The target is a CinA C-terminal domain-containing protein from Mycoplasmatota, possibly just one domain of it.

Target sequence: MISKKVFDKCLDKGLTIAFSESMTGGNLSYQMIYNEGASKVLIGSVVAYHTDLKEKPLGVHKQIIDDFSVVSQQVADQMARGIFDLTHASICVSITGNAGPTLDTNTTKKEAFIAILFQEKLYQYHVNFDANDRMKNIEDATTFVYQKIEELL

Starting minibinder, 94 residues: DDDDDDDDLIKAYAYNYKELGYLYLQMDPDDDYDAEEFAEEFLRVLEEAGAEDLKVVLVDLYSSNPDQDEDFLRDALEEHGLGHINVYLNRRKR

Backbone model:
């Protein structure tokens, strides 16, 4: 369980987590629920797969999406703020990435931008994916996010 | 608890790579703030970040008077010759 260390540390410290997910499709929160008692740590997730869900529930400014693309640090930062405004979780995590066709590595960049809002500090990460496998890229992104959360605890 | 952040009307996050010139601000003034002083604080934050290198400033604004705040912020940018910075002002609810 890739979430176990994060879950145990959050439970011990009385911290909560919320996610705003795009390319991971809910996998960040799904991994957390494997832990018995997850409701003490996980507030929930917004799966903002379509742009409209980034705008309305998460409050991402439409012009930012138009100017920088949905796959950008600017959008990830606003998604993390958005999930914080909805939940007030101790740790608010966002990911937006190129979840389009991942069958060809030489046509578009397979990448993700991540923001973690914790203790009024914002941590930003940029990940590139090498695999021609959509499911592996999603799993690698999920693993990376949990590793970065653990490093902050 | 409240010692560090009670008077911080503006929190700056994540200075960008040199290539992007990106700064993200959370702006959350108290109900009784002075809009002119708030705009001056905004300029000070931009100057500390290196205003000549900034290209994009993303602002999440939590304000009871967002129209007034935006007017003061944009006037301050023009007065300081910082109109080249793309300022995206996103109005959020507390």
């Amino acid at each position: 369980m890739i979430s176990k260390k994060v879950f145990d540390k959050c439970l011990d410290k009385g911290l909560t987590i919320a996610f705003s997910e795009s390319m991971t499709g809910g996998n960040l929160s799904y991994q957390m629920i494997y832990n018995e008692g997850a409701s003490k740590v996980l507030i929930g997730s917004v799966v903002a797969y379509h742009t409209d869900l980034k705008e309305k529930p998460l409050g991402v400014h439409k012009q930012i999406i138009d100017d920088f693309s949905v796959v950008s640090q600017q959008v990830a930062d606003q998604m993390a703020r958005g999930i914080f405004d909805l939940t007030h979780a101790s740790i608010c995590v966002s990911i937006t990435g190129n979840a389009g066709p991942t069958l060809d590595t030489n046509t578009t960049k397979k990448e993700a931008f991540i923001a973690i809002l914790f203790q009024e500090k914002l941590y930003q990460y940029h990940v590139n994916f090498d695999a021609n496998d959509r499911m592996k890229n999603i799993e690698d992104a999920t693993t990376f996010v949990y590793q970065k959360i653990e490093e902050l605890l | 608890d409240d010692d560090d952040d009670d008077d911080d009307l503006i929190k700056a996050y994540a200075y960008n790579y040199k290539e992007l010139g990106y700064l993200y601000l959370q702006m959350d003034p108290d109900d009784d703030y002075d809009a002119e002083e708030f705009a001056e604080e905004f300029l000070r934050v931009l100057e500390e970040a290196g205003a000549e290198d900034l290209k994009v400033v993303l602002v999440d604004l939590y304000s009871s008077n967002p129209d007034q705040d935006e007017d003061f912020l944009r006037d301050a940018l023009e007065e300081h010759g910082l109109g080249h910075i793309n300022v995206y002002l996103n109005r959020r609810k507390r």

The binder presents four strands to a mostly helical patch. At one edge, its Lys11 and Tyr13 meet the target around Glu120 and Leu122. In the middle, its Tyr22 and Tyr24 lie near target Asp77, and its Leu58 rests on target Ile64 and Gln78. Binder Tyr88 covers target Gln63, Ile64, Asp67 and Phe68, while binder Tyr62 and Arg92 converge on target Asp85.

All structures and binding outcomes here are predicted, not measured. Each design mutates the reference, the best design up to that point.

## Design 1

The variant with p.Tyr17Asn and p.Tyr24Asn seems, in the prediction, to bind more strongly than the start. Tyr24 lay against target Asp77 and Leu122, whereas Asn24 hydrogen-bonds to Asp77. An amide plausibly suits that carboxylate, though Asn17, which gives up a faint contact with target His126, may contribute too. This becomes the reference.

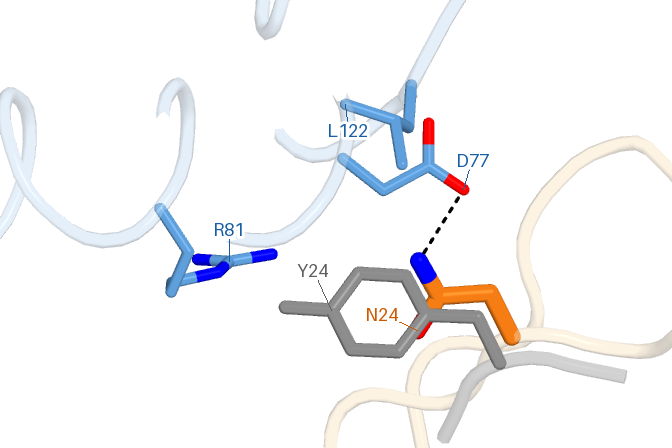
Mutation p.Tyr24Asn, with the old side chain gray, the new one orange, and target Asp77, Arg81 and Leu122 blue. Only one of the repeated predictions is pictured each time, with dashes for its possible hydrogen bonds; the text counts only contacts that most of the models share.

## Design 2

Assuming the binder acquires p.Tyr15Leu and p.Asn90Thr, the modelled complex is far less stable. Thr90 keeps a hydrogen bond to target Gln78 but loses the one to the target's Gly59 backbone. Position 15 is marginal with either side chain. Binder Leu58 and Arg92 also lose contacts with target Gln78, but neither mutation can be singled out.

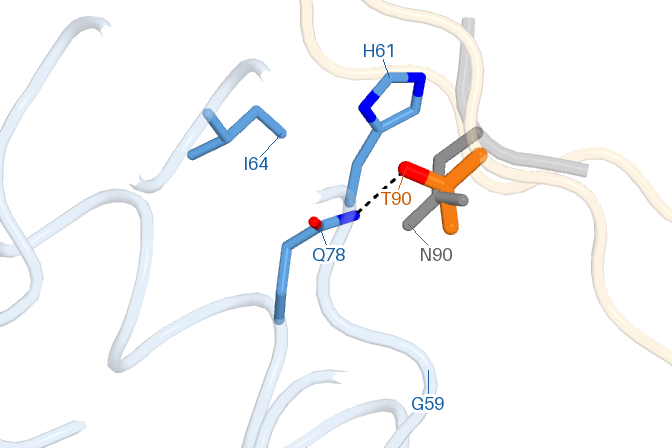
Mutation p.Asn90Thr beside target Gly59, His61, Ile64 and Gln78.

## Design 3

On this prediction, p.Tyr13His, p.Leu58Ala, p.Tyr88Lys and p.Asn90Asp make binding much weaker. No reliable pose emerges. Alanine and lysine probably cover target Ile64 poorly compared with leucine and tyrosine, and Asp90 cannot donate the hydrogen bond that Asn90 gave the target backbone.

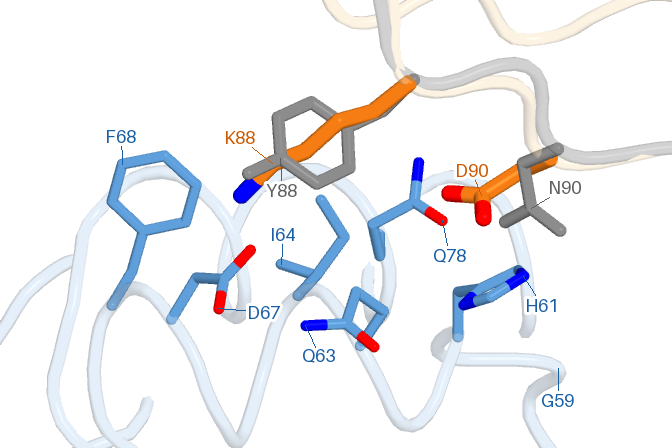
Mutations p.Tyr88Lys and p.Asn90Asp, overlaid on the earlier pose, near target His61, Ile64, Asp67 and Phe68.

## Design 4

Should p.Tyr62Phe and p.Arg92Gln be adopted, the target is expected to be held far more weakly. The binder's placement becomes uncertain. Both mutations remove a partner of target Asp85: phenylalanine lacks the hydrogen-bonding hydroxyl, and glutamine lacks the charge for a salt bridge.

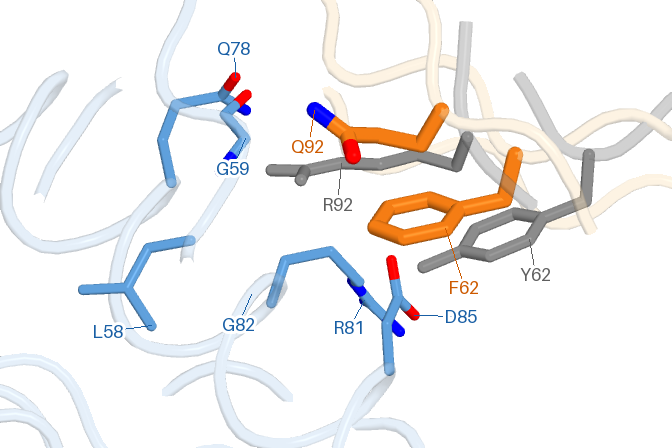
Mutations p.Arg92Gln and p.Tyr62Phe, overlaid on the earlier pose, near target Gln78, Arg81 and Asp85.

## Design 5

The short prediction for p.Lys11Gln and p.Tyr13Leu: likely much worse binding. The salt bridge from Lys11 to target Glu120 disappears. Leu13 still touches Glu120, but loses the tyrosine's hydrogen bond to target Arg81 and its packing against Arg81, Lys121 and Leu122. This edge appears to loosen.

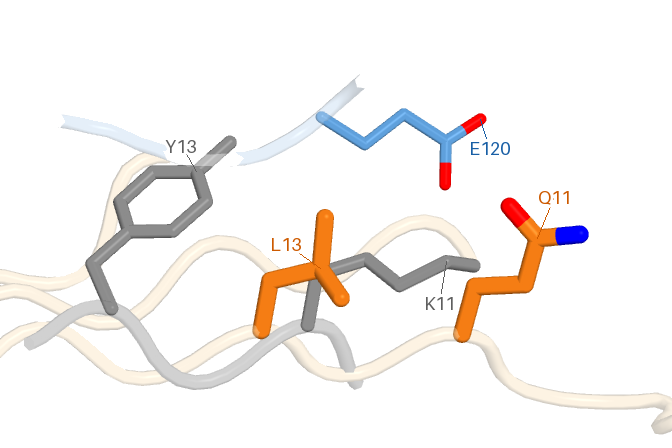
Mutations p.Tyr13Leu and p.Lys11Gln near target Glu120, with the old binder overlaid on the new pose.

## Design 6

The variant with p.Asn16Ser, p.Tyr62Pro and p.Arg92Leu is a far weaker predicted binder than the reference. The model cannot place it confidently. Asn16 was peripheral, but target Asp85 again loses its partners, and proline may also distort the binder's third strand.

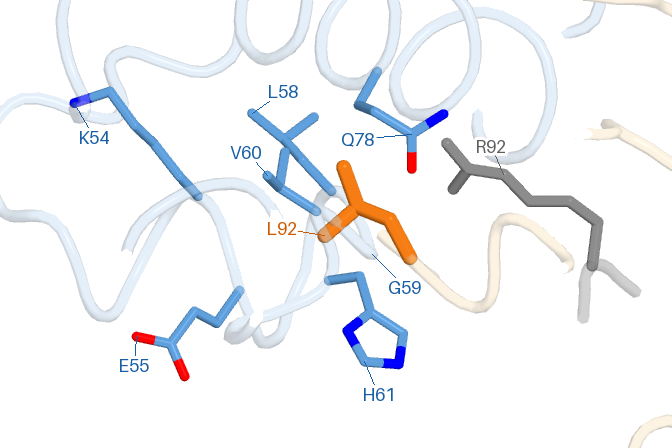
Mutation p.Arg92Leu, overlaid on the earlier pose, near target Leu58, Gly59 and Gln78.

## Design 7

With p.Asp4Arg, p.Pro29Val and p.Val45Ile, the binder seems to bind more strongly in the model. None of these positions steadily touches the target, so direct contacts do not explain the gain. Valine may suit the second strand better than proline. Elsewhere, binder Asn17 gains a hydrogen bond to target Gln124, while Lys11 loses its salt bridge and Tyr13 its bond to target Arg81. All three mutations carry forward.

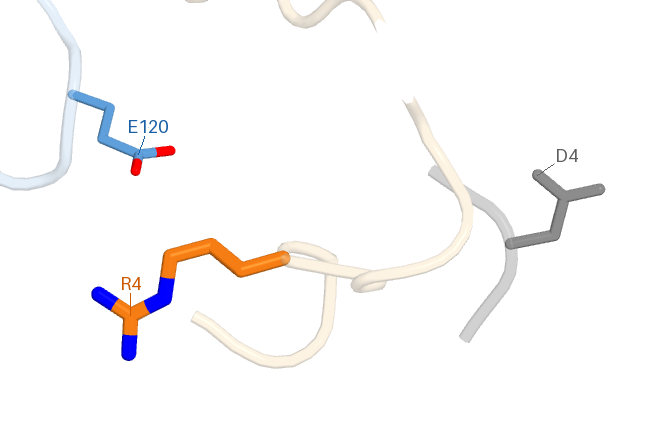
Mutation p.Asp4Arg and target Glu120, with the old binder overlaid on the new pose.

## Design 8

If the binder acquires p.Ala12Glu and p.Leu20Lys, the computed complex is much less stable. Glu12 brings a negative charge close to target Glu120, which may repel it. Lys20 loses the leucine's light touch on target Gln73 and Gln74, and the new bond from binder Asn17 to target Gln124 disappears.

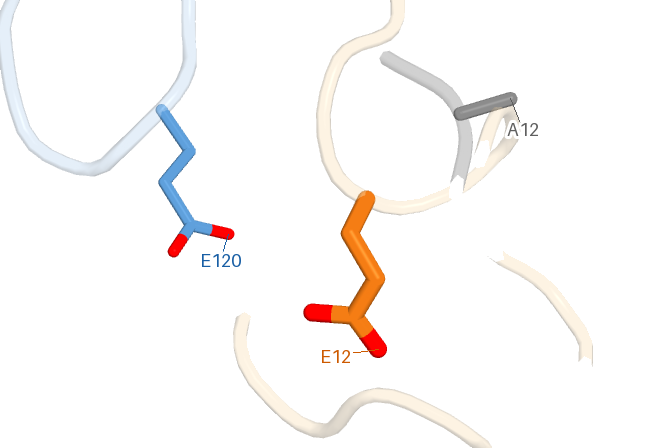
Mutation p.Ala12Glu near target Glu120, with the old binder overlaid on the new pose.

## Design 9

By this prediction, p.Tyr13Asn and p.Leu58Asn weaken binding greatly. No dependable pose remains. Tyr13 now packs against and hydrogen-bonds to target Glu120, which asparagine may be too short to match. Asn58 puts a polar group where leucine met the hydrophobic target Ile64.

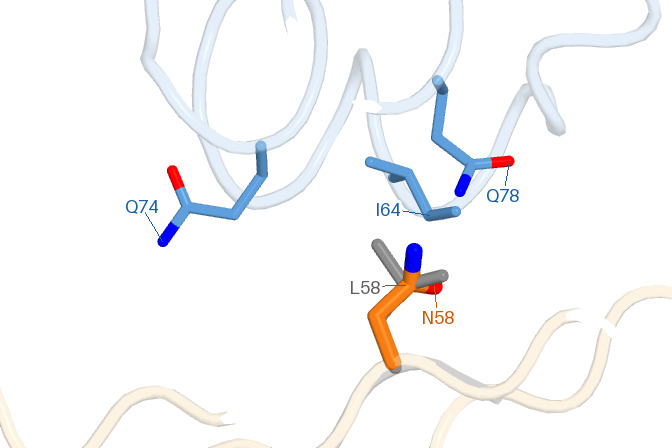
Mutation p.Leu58Asn, overlaid on the earlier pose, near target Ile64, Gln74 and Gln78.

## Design 10

With p.Tyr15His, p.Tyr22Leu and p.Arg92Asp adopted, the predicted hold on the target is far weaker. The pose is unresolved. In the reference, Tyr15 lies along target Glu120, Lys121 and Leu122, and Tyr22 hydrogen-bonds to target Asp77, which leucine cannot do. Asp92 would also turn attraction to target Asp85 into repulsion.

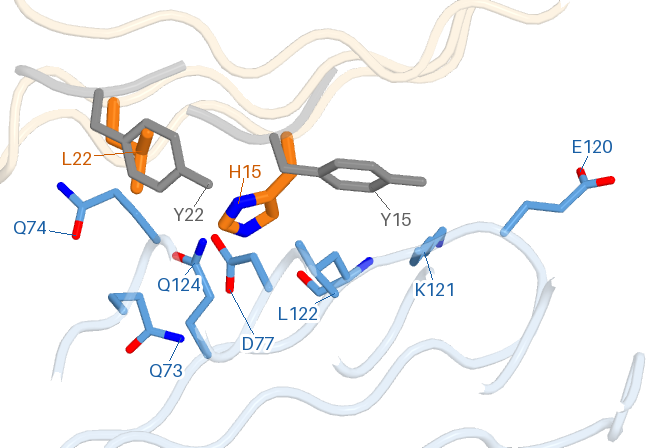
Mutations p.Tyr15His and p.Tyr22Leu near target Gln74, Asp77, Glu120 and Leu122.

## Design 11

In short, the forecast for p.Tyr15Met and p.Tyr88Arg is much worse binding. The binder finds no convincing position. Arginine could pair with target Asp67, but probably cannot replace an aromatic ring against target Ile64 and Phe68. Met15 also lacks the hydroxyl available to bond with the target's Glu120 backbone.

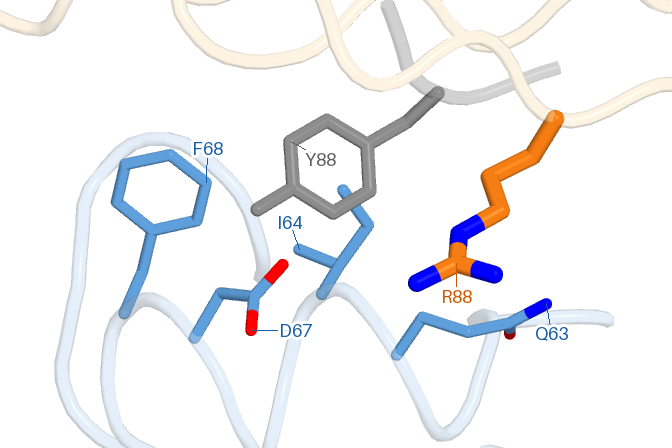
Mutation p.Tyr88Arg beside target Gln63, Ile64, Asp67 and Phe68.

## Design 12

The variant with p.Leu61Val, p.Leu89Val and p.Asn90Thr is a stronger predicted binder than the reference. Thr90 packs against and hydrogen-bonds to target His61, replacing the asparagine's bonds to target Gly59 and Gln78. The valines make little or no target contact, but β-branched residues may steady these strands. Thr90 also appeared in design 2, so its value may depend on its surroundings. This is the new reference.

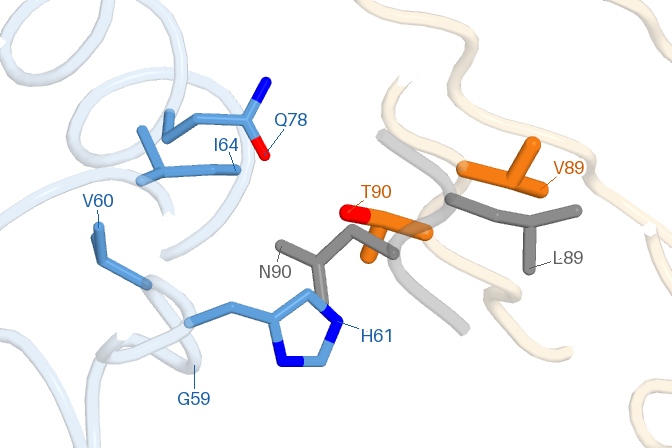
Mutations p.Asn90Thr and p.Leu89Val near target Gly59, His61, Ile64 and Gln78.

## Design 13

The variant with p.Asp3Tyr and p.Asp71Glu seems, by prediction, to bind far less strongly. Its pose is unreliable. Neither aspartate had a steady target contact, so the contacts offer no explanation.

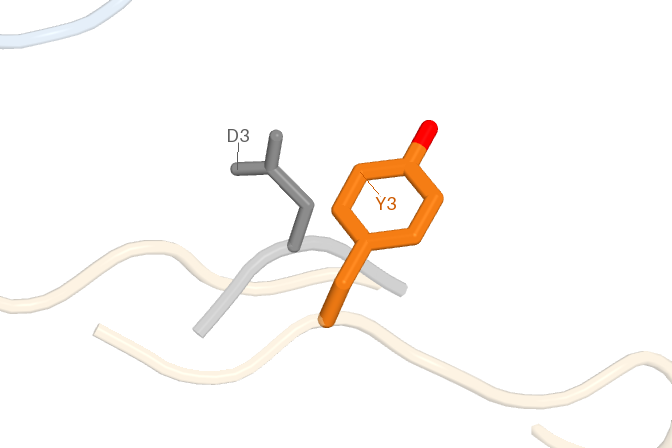
Mutation p.Asp3Tyr, with no target residue close enough to draw.

## Design 14

Assuming the binder gains p.Asp2Glu, p.Gln26Val, p.Val56Ala and p.Asp75Glu, the modelled complex is more stable. Val26 keeps packing against target Arg81 without the glutamine's hydrogen bond. Ala56 only grazes target Phe68, and neither glutamate makes steady contact. Binder Tyr22 gains a hydrogen bond to target Gln124, and binder Tyr62 regains packing against target Asp85. Smaller side chains may let the sheet settle better. All four mutations carry forward.

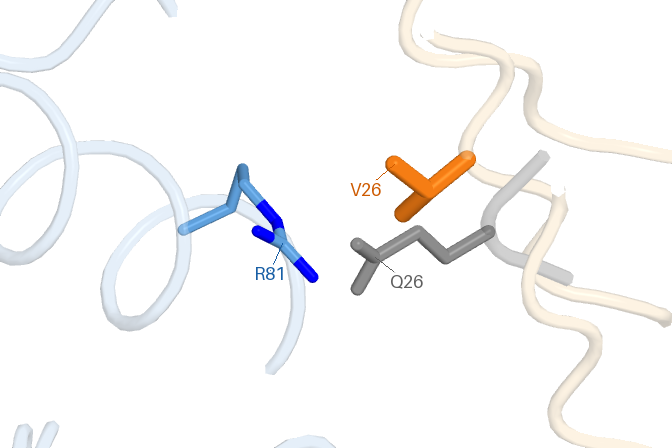
Mutation p.Gln26Val beside target Arg81.

## Design 15

On this prediction, p.Tyr13Gln, p.Asp60Asn, p.Tyr62Glu and p.Arg92Gln make binding far weaker. No trustworthy pose results. Target Asp85 loses its salt bridge and would face a like charge in Glu62. The ring against target Glu120 also goes, and the group bonding to target Gln78 changes.

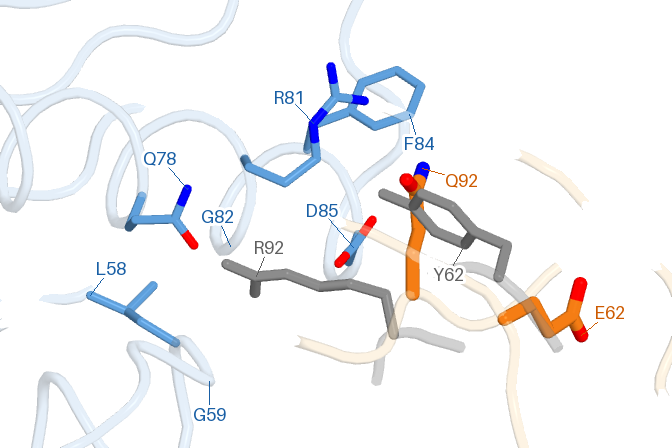
Mutations p.Arg92Gln and p.Tyr62Glu, overlaid on the earlier pose, near target Gln78, Arg81 and Asp85.

## Design 16

Should p.Tyr13Glu and p.Arg92Asn be adopted, the expected grip on the target is much weaker. The placement is again doubtful. Glu13 would confront target Glu120 with another acid. Asn92 is neutral, and probably too short to link target Asp85 with the backbone of target Leu58 and Gln78 as arginine does.

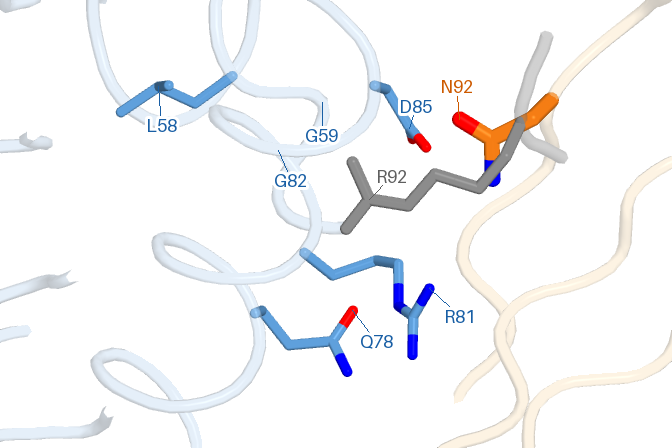
Mutation p.Arg92Asn, overlaid on the earlier pose, near target Leu58, Gln78 and Asp85.

## Design 17

The short prediction for p.Asp6Glu, p.Tyr15Leu and p.Val26Thr: likely no change in binding. Leu15 covers less of the target than tyrosine but makes a backbone-to-backbone hydrogen bond with target Leu122. Thr26 hydrogen-bonds to target Arg81, and Glu6 has no steady contact. Binder Tyr13 and Asn17 lose their hydrogen bonds, so gains and losses may cancel. The reference stays. Both mutations of design 2 have now been tolerated in other settings.

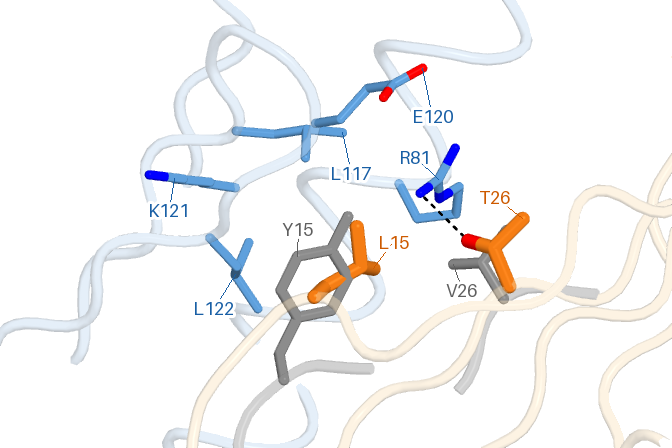
Mutations p.Tyr15Leu and p.Val26Thr near target Arg81, Glu120, Lys121 and Leu122.

## Design 18

The variant with p.Leu20Gln, p.Glu70Arg, p.Tyr88Ala and p.Arg92Phe is a much weaker computed binder than the reference. It has no secure pose. Ala88 would uncover target Ile64 and Phe68, and Phe92 cannot form the salt bridge to target Asp85. Glu70's hydrogen bond to target His61 is also at risk, while Leu20 was marginal.

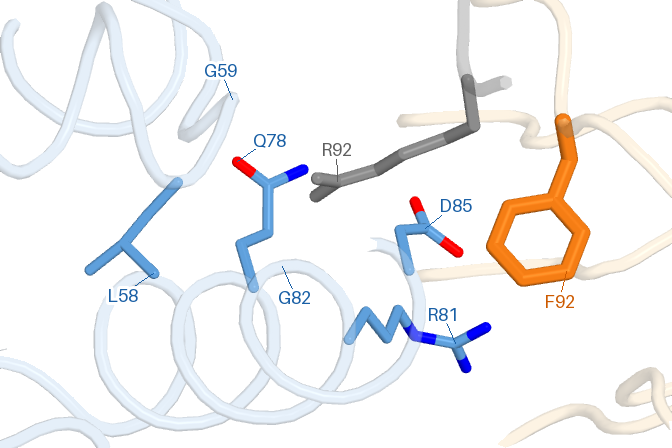
Mutation p.Arg92Phe near target Leu58, Gln78, Arg81 and Asp85.

## What this target wants

Design 14 is the best overall, with a confidently modelled interface and far better predicted binding than the start.

Final sequence: DEDRDDDDLIKAYAYNNKELGYLNLVMDVDDDYDAEEFAEEFLRILEEAGAEDLKAVLVDVYSSNPDQDEDFLREALEEHGLGHINVYVTRRKR

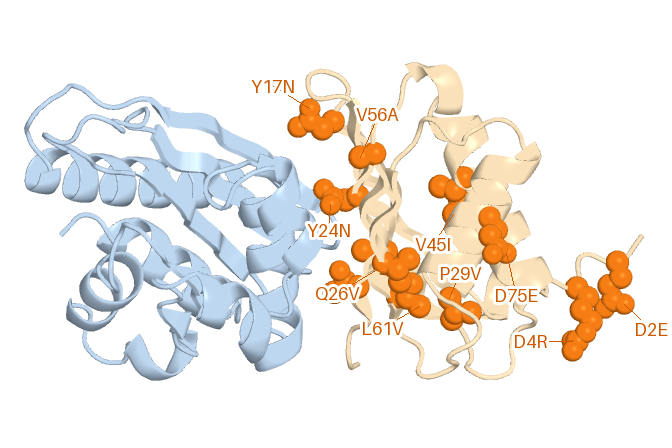
The final complex, with the target pale blue, the binder pale orange and side chains that differ from the start as orange spheres.

The predictions favor keeping binder Arg92 and Tyr62, a long cation and a hydroxyl-bearing ring, at target Asp85. They favor hydrophobic cover for target Ile64 and Phe68 from binder Leu58 and Tyr88, whose hydroxyl also reaches target Asp67. They likewise favor binder Tyr13 against target Glu120. Every design that replaces one of these five does far worse, although none is tested alone.

Around them, the favored binder offers hydrogen-bonding side chains: Tyr22 and Asn24 for target Asp77, Asp60 for target Gln78, Asn17 for target Gln124 and Glu70 for target His61. Depending on context, binder position 15 accepts tyrosine or leucine, position 26 glutamine, valine or threonine, and position 90 asparagine or threonine.

The predictions argue against adding acids facing target Asp85 or Glu120, and against small or polar replacements over target Ile64 and Phe68. Positions away from the interface are worth exploring, but mutations there accompany both gains and large losses.